Client: A tyrosine lies just inside the N-terminus of my target, a bacterial UspA domain-containing protein, and my minibinder is modelled against it.

The target sequence is: MKYQKILLAYNGSEDGKRALVECGELANFLGAETHLLAVASMPPSLFLTEGFVPEELLEEEKKRTQAVLDEGIRALREKGFNATGHLAVGEPVEEICRLAKELSCDLIVVGHNQNTSFAARWWKGSVGATLSDYAPCSLLIALSHA

The starting binder is: MEVEVRRISPKRLLITFPGDLGRRLDLTLKAESEEELDEKSRYSIRVFTAFLRRMDEEEAEAARQ

Predicted complex (target, then binder):
């Protein structure tokens, strides 16, 4: 038995960059094909107000998320680790689970900085779902102290 | 290294790897059968323990220099 395909989820915080590199080092140690995901999301309240998301706001969030993804790929590459980048639009838990299933990943990896709760806030969806409840495969939470 | 294993359901386990310097791994394993879950558990404990020991050795060597 061997982990072969890993999905790293990254949202681009300063604290998250160090955690990302450590998760990339783990993925490389496992010898697994590595995929990096950043999710562009909008507050649920915007959907309720208009029945749709204003196009300008969505495009701005997608551009910000693409920059986050590019930053993450560069950080991994600087340490000698390669990853295939993915940008998704939607609710983070739903998009992480969808891509992990689509790619047939056998492990989802998320980093968590103990000095902030960004991962906890980021992983909870608008309906209170948790990544551990809905993940289609094994889930690793790597806690790193800054 | 002492890992903690908690069975969540017949197809899910939680494995907690305690770590030095705040490095901790929480692994939720999923499998399609109890047999597969047990195999995955044994493998995951072995490889993640090895990874964490390697990281600790690298830090210990750096501290001596």
């Amino acid at each position: 038995m061997k982990y072969q395909k890993i999905l790293l989820a990254y949202n681009g915080s300063e604290d998250g960059k160090r955690a990302l590199v450590e998760c990339g080092e783990l993925a490389n140690f496992l010898g697994a094909e590595t995929h990096l995901l950043a999710v562009a999301s909008m507050p649920p309240s915007l959907f309720l107000t208009e029945g749709f998301v204003p196009e300008e706001l969505l495009e701005e969030e997608k551009k910000r998320t693409q920059a986050v993804l590019d930053e993450g790929i560069r950080a991994l590459r600087e340490k000698g680790f390669n990853a295939t980048g993915h940008l998704a639009v939607g609710e983070p838990v739903e998009e992480i689970c969808r891509l992990a299933k689509e790619l047939s990943c056998d492990l989802i990896v998320v980093g968590h900085n103990q000095n902030t709760s960004f991962a906890a806030r980021w992983w909870k969806g608008s309906v209170g779902a948790t990544l551990s409840d809905y993940a289609p495969c094994s889930l690793l939470i790597a806690l790193s102290h800054a | 290294m002492e890992v903690e294993v908690r069975r969540i359901s017949p197809k899910r386990l939680l494995i907690t790897f305690p770590g030095d310097l705040g490095r901790r791994l929480d692994l939720t394993l999923k499998a399609e059968s109890e047999e597969e879950l047990d195999e995955k558990s044994r493998y995951s404990i072995r490889v993640f323990t090895a990874f964490l020991r390697r990281m600790d050795e690298e830090e210990a060597e750096a501290a001596r220099q």

How do they meet?

Consultant: The binder's third strand pairs with the target strand running through Leu139 to Ile141. Its helix covers that tyrosine, Tyr3, and a target helix bearing Glu25, Leu26, Phe29 and Leu30. All structures and outcomes here are computed predictions, with no experiment behind them.

Client: For the first trial, how do you rate K30R in that binder strand?

Consultant: Most likely neutral for predicted binding. Like lysine, arginine hydrogen-bonds to the backbone of target Ala135 and Ser138 and rests against Cys137. It also reaches the Ser132 backbone and packs against Ala135, to no evident advantage. The starting design remains the running best.

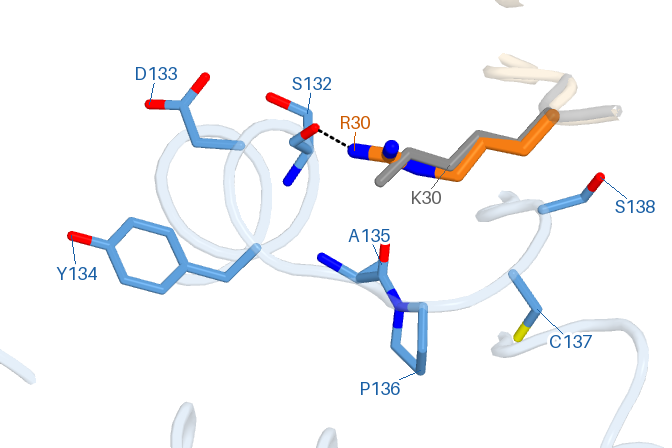
K30R near target Ser132 to Ser138, with the old side chain gray, the new one orange and target residues blue. Here and below, any dashes link polar atoms that lie close in one sampled model; the text counts only contacts that most of the models share.

Client: Is the variant with F48E and R54F, both in the helix, worse than the running best?

Consultant: Yes, it is predicted to be far worse, with no reliable placement on the target. Binder Phe48 normally sits among target Tyr3, Leu26, Leu30 and Leu140, while Arg54 lies on Phe29. Burying a charge in that greasy pocket is a plausible cause, though the mutations are not separated.

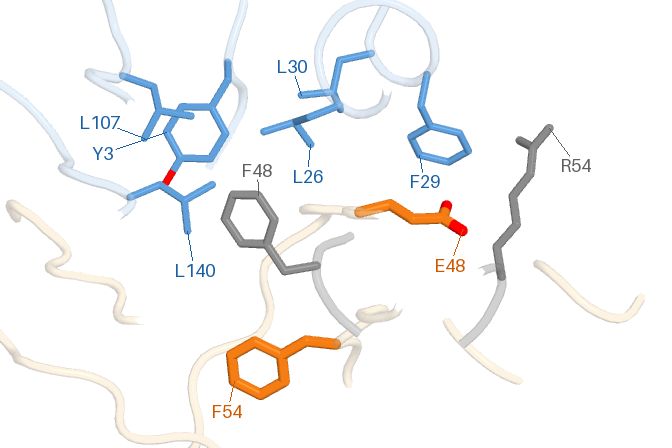
F48E and R54F with target Tyr3, Leu26, Phe29, Leu30 and Leu140.

Client: Is the binder improved by R54H?

Consultant: It appears not; predicted binding hardly changes. Histidine lies against target Phe29 as arginine does, so either flat side chain seems able to cover the ring.

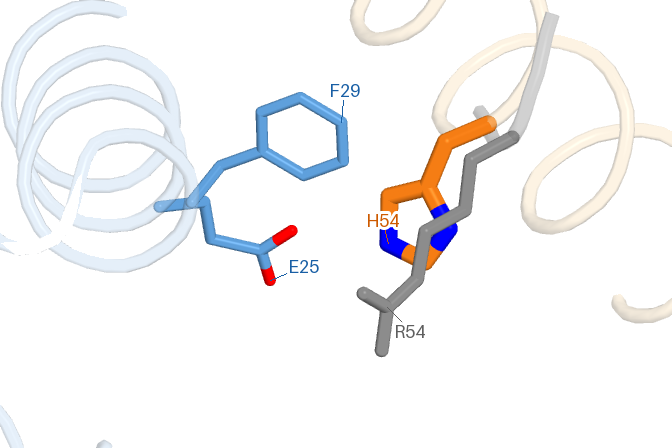
R54H beside target Glu25 and Phe29.

Client: Do V47Y and F48W together improve binding?

Consultant: No, they make predicted binding much worse. Binder Tyr47 keeps valine's contact with target Leu30, while Trp48 trades Leu30 for Leu107. Binder Ala50 leaves target Phe29, and Arg24 stops packing on Leu143. Two enlarged neighbours may crowd the interface.

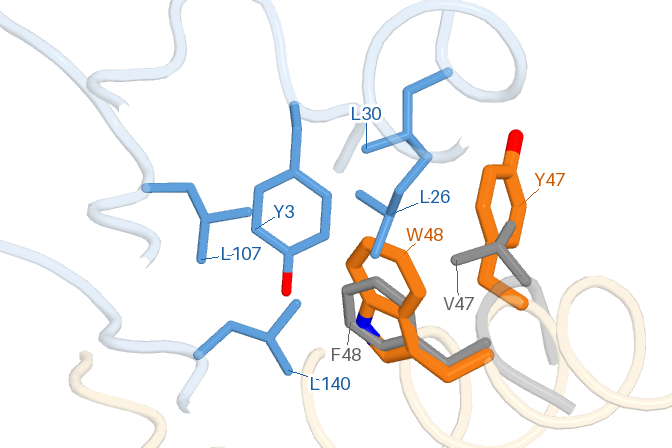
V47Y and F48W among target Tyr3, Leu26, Leu30, Leu107 and Leu140.

Client: Rate R24V in the loop before the pairing strand, with S44L in the helix.

Consultant: Very harmful, the predictions suggest. Binder Val24 keeps arginine's backbone bond and packing with target Leu143. Leu44 replaces serine's hydrogen bond to target Tyr3 with nonpolar contact, and binder Phe48 loses touch with that ring. Disruption around Tyr3 could explain it, but either mutation may contribute.

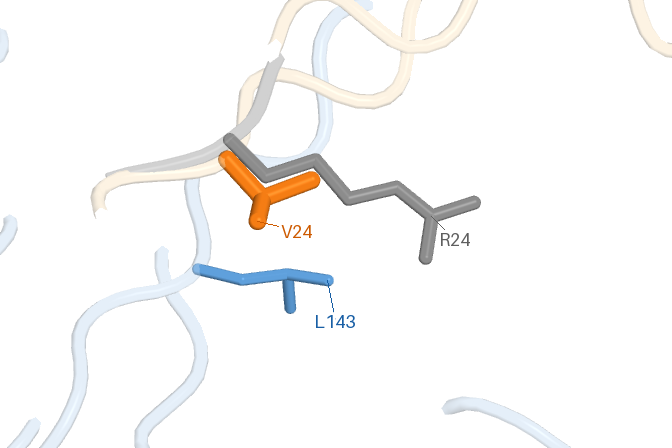
R24V next to target Leu143.

Client: Is the R23G and L25D variant worse?

Consultant: No, they're comparable in the predictions. Glycine gives up binder Arg23's salt bridge to target Glu22. Asp25 keeps leucine's contact with target Leu140, loses Ala142 and sits near the like-charged Glu22, but gains a hydrogen bond to the Leu143 backbone. Gains and losses may cancel.

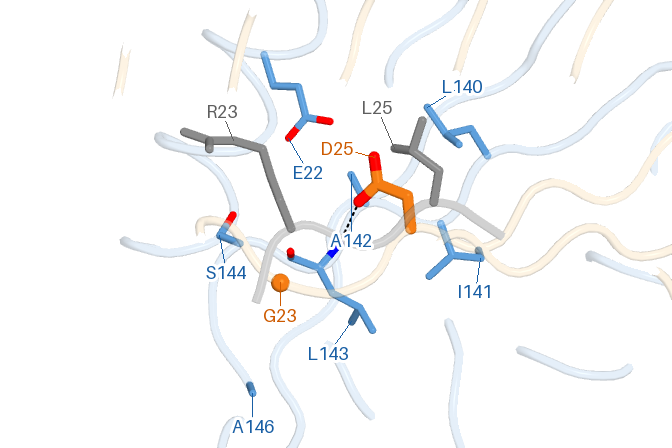
R23G and L25D near target Glu22 and Leu140 to Ser144.

Client: Is the binder improved by L21V?

Consultant: Apparently not; the computed result is about the same. Either side chain at this loop position only grazes target His145, so little seems to be at stake.

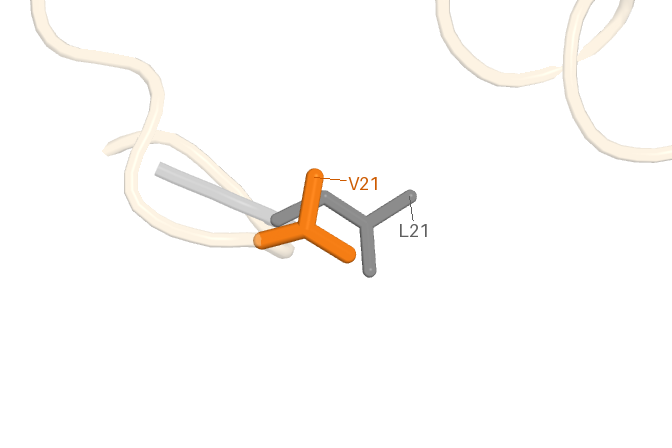
L21V, with no target residue near enough to be drawn.

Client: Does L29Q with F48P improve binding?

Consultant: No, predicted binding is far worse, and no dependable complex emerges. Binder Leu29, in the pairing strand, only brushes target Tyr3 and Ser138, whereas Phe48 fills the pocket. Proline removes that ring and tends to disrupt helices, but glutamine could also be damaging.

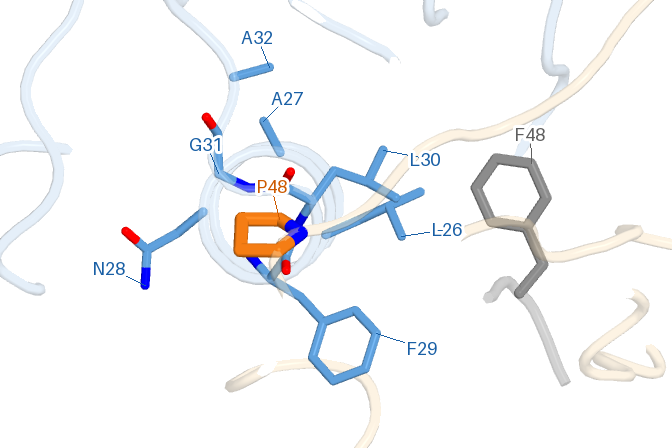
F48P laid onto the earlier design's pose, near target Leu26 to Ala32.

Client: How do you rate D26L in the pairing strand?

Consultant: Most likely beneficial for predicted binding. The backbone bond to target Ile141 remains, and leucine adds packing against Trp123 and Leu143, nonpolar neighbours that probably suit it better than aspartate. Binder Arg24 also gains a salt bridge to target Glu22, although Arg12 loses its bond to Ser132. This becomes the running best.

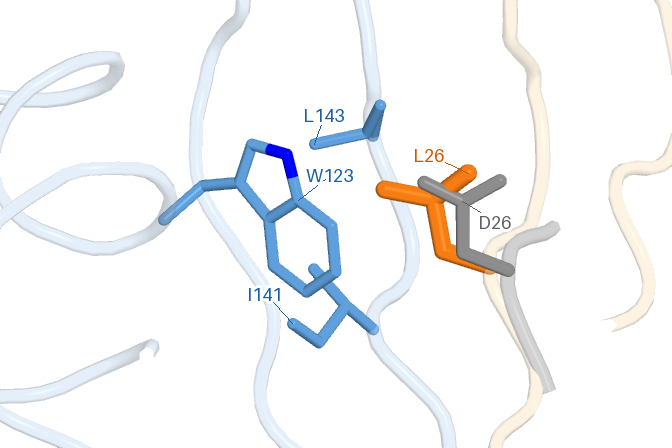
D26L with target Trp123, Ile141 and Leu143.

Client: Is a variant adding L26K and M55K worse than that?

Consultant: No, it's predicted to be better, and both mutations carry forward. In the binder helix, Met55 merely skims target Glu25, whereas Lys55 forms a salt bridge with it. Binder Lys26 keeps the backbone bond to target Ile141 but loses leucine's packing, and Arg12 regains Ser132. The new charge pair is an attractive explanation, though neither mutation is tested alone.

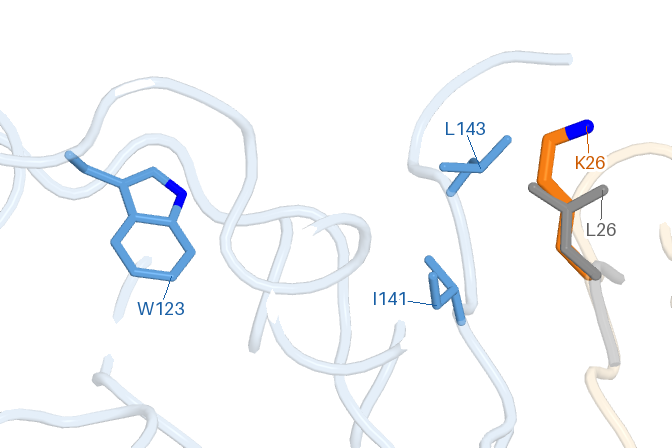
L26K with target Trp123, Ile141 and Leu143.

Client: Is the binder improved by K40L, early in its helix?

Consultant: It appears not; predicted binding worsens. Lysine lies along target Met1, while leucine contacts Lys2 instead. Binder Tyr43 also loses Met1, and Val47 loses target Leu30. The longer lysine may help seat the helix against the target's N-terminus.

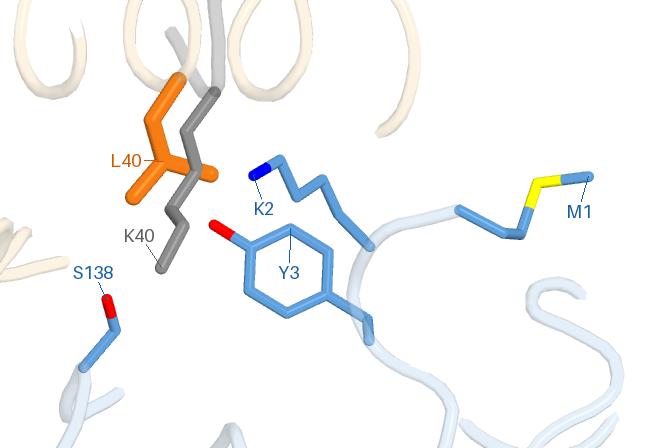
K40L near target Met1, Lys2, Tyr3 and Ser138.

Client: Do R12M and R24Y improve binding?

Consultant: No, they weaken it in the model. Methionine, on the binder's second strand, cannot reproduce Arg12's hydrogen bond to the target Ser132 backbone. Tyr24 holds on to target Leu143 but gives up arginine's salt bridge to Glu22 and its packing on His145 and Ala146. Binder Arg23 picks up Glu22, apparently without making up for these losses.

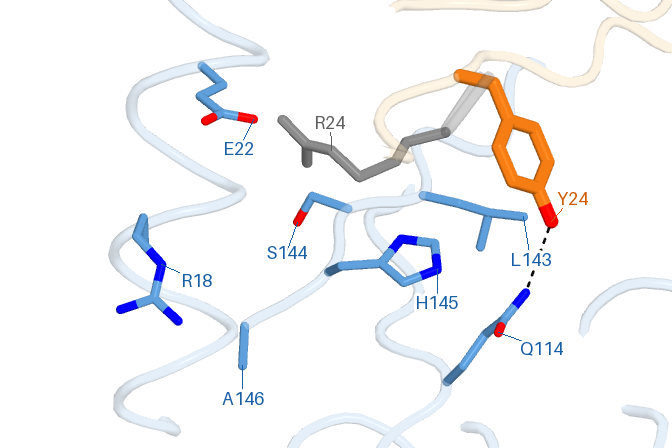
R24Y near target Arg18, Glu22 and Leu143 to Ala146.

Client: Rate S44A.

Consultant: Probably harmful to predicted binding. Without the hydroxyl, the hydrogen bond to target Tyr3 disappears, and alanine scarcely reaches the ring. Binder Lys30 also slips off Cys137. Leucine likewise loses that bond, so a small polar side chain seems to suit this spot.

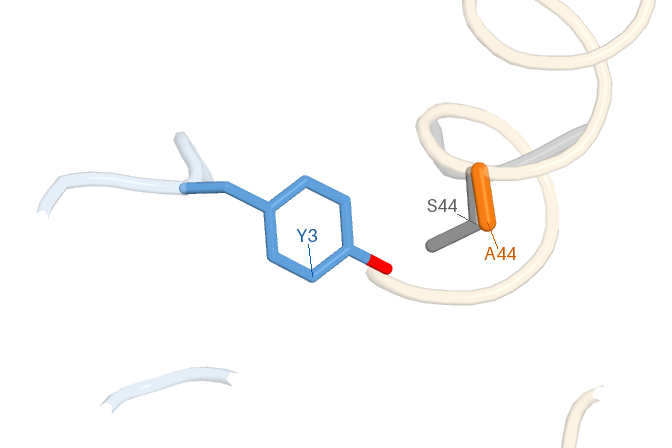
S44A beside target Tyr3.

Client: Is the F48L variant worse than the running best?

Consultant: Yes, it's predicted to be worse. Phenylalanine spans target Tyr3, Leu26 and Leu140, while leucine reaches only Leu26. This single mutation suggests that being hydrophobic is not enough, and that the ring's size and shape matter.

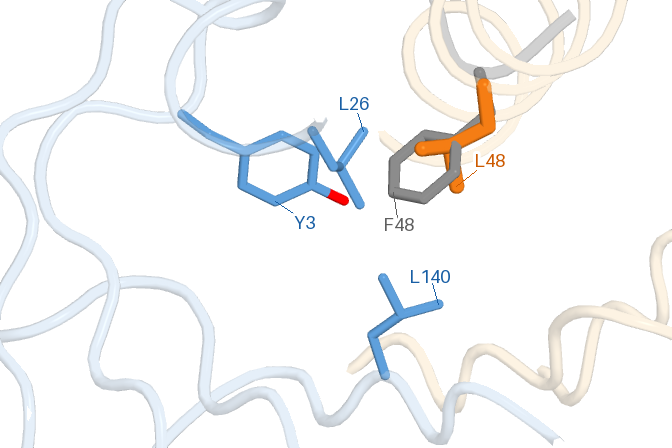
F48L with target Tyr3, Leu26 and Leu140.

Client: Is the binder improved by L29R?

Consultant: It appears not; predicted binding falls sharply and the binder shifts position. Arginine only skims target Ser138, yet binder Lys30 loses Ala135 and Cys137, and Arg24 loses its Glu22 salt bridge. Leucine's own faint contacts don't explain this. It may instead support the binder's core and hold the pairing strand in place.

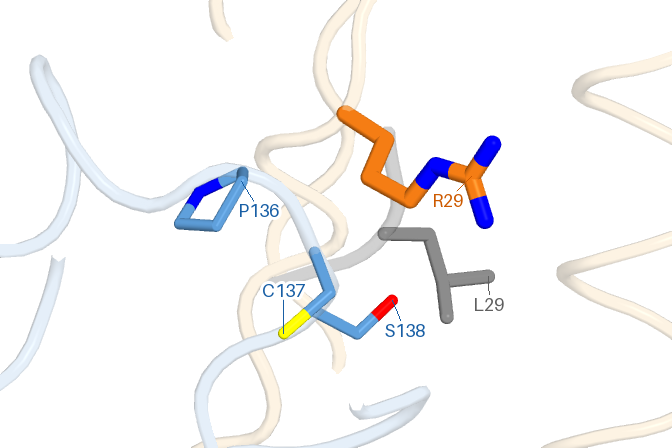
L29R near target Pro136 to Ser138, with the old binder laid onto the new pose.

Client: Does L29T with E36L in the helix improve binding?

Consultant: No, the prediction is much worse and the binder's placement is uncertain. Binder Glu36 has no lasting target contact to lose. Its mutation may still matter, but glutamine, arginine and threonine at position 29 all accompany large drops, consistent with a need for hydrophobic support there.

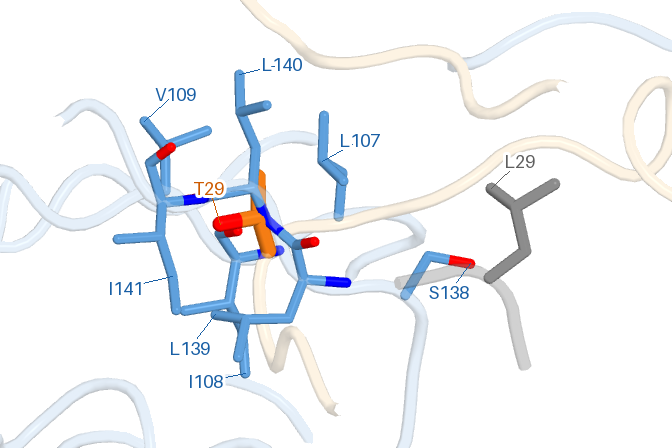
L29T laid onto the earlier design's pose, near target Leu107 to Val109 and Ser138 to Ile141.

Client: How do you rate E4R with E39A?

Consultant: Most likely neutral in the predictions. Position 4, on the binder's first strand, makes no persistent target contact with either charge. In the helix, Ala39 settles against target Met1, which glutamate only grazes, without a clear benefit.

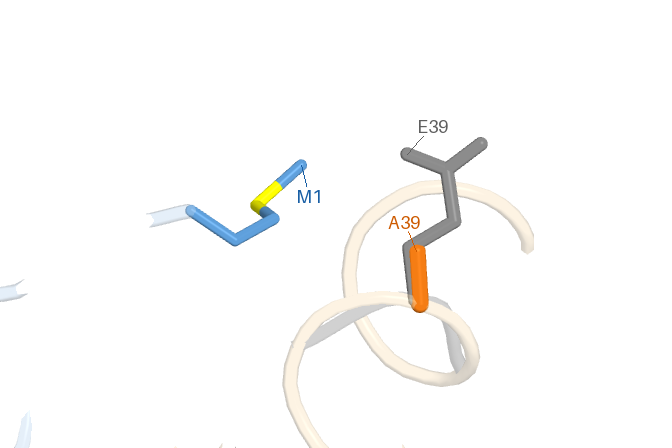
E39A next to target Met1.

Client: Is the R24Q and E36A variant worse?

Consultant: Yes, its predicted binding is worse. Binder Gln24 keeps the Leu143 contacts but, like tyrosine, loses target Glu22, His145 and Ala146. Ala36 just brushes target Met1. Arginine's charge and reach probably matter, despite the target's like-charged Arg18 nearby, although position 24 is never mutated alone.

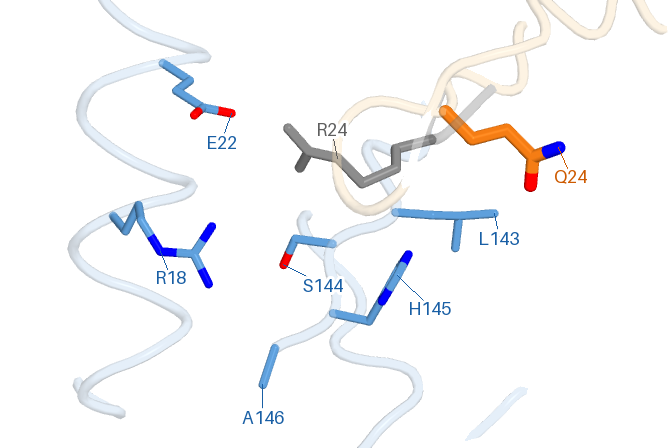
R24Q near target Arg18, Glu22 and Leu143 to Ala146.

Client: Which design is best overall?

Consultant: The one carrying D26K, reached by way of leucine, and M55K. It is predicted to bind better than the start, with a confidently modelled interface.

Its sequence is: MEVEVRRISPKRLLITFPGDLGRRLKLTLKAESEEELDEKSRYSIRVFTAFLRRKDEEEAEAARQ

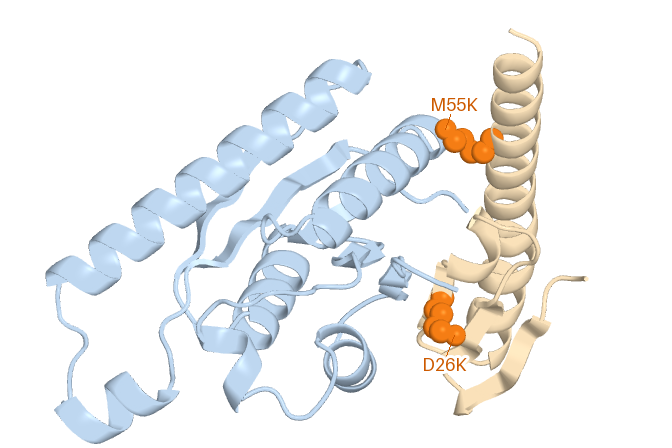
The final complex, with the target pale blue, the binder pale orange and side chains that differ from the start as orange spheres.

Client: So what does this target want from a binder?

Consultant: The predictions favor a paired strand beside a closely fitting helix. Binder positions 24, 26 and 28 bond backbone to backbone with target Leu143, Ile141 and Leu139, while Leu27 covers Leu140. Position 26 does better with leucine than aspartate and accepts lysine alongside M55K. Position 30 takes lysine or arginine against the target's loop.

In the binder helix, they favor phenylalanine at 48 for the hydrophobic pocket, serine at 44 for Tyr3 and lysine at 40 along Met1. Binder Ala50, Phe51 and arginine or histidine at 54 cover target Phe29. The target's Glu22 and Glu25 appear to welcome binder Arg24 and Lys55, though that evidence comes from paired mutations.

Avoid polar replacements for binder Leu29, shrinking or charging Phe48, enlarging positions 47 and 48 together, and removing the Ser44 hydroxyl. Extra contacts alone do not ensure better predicted binding.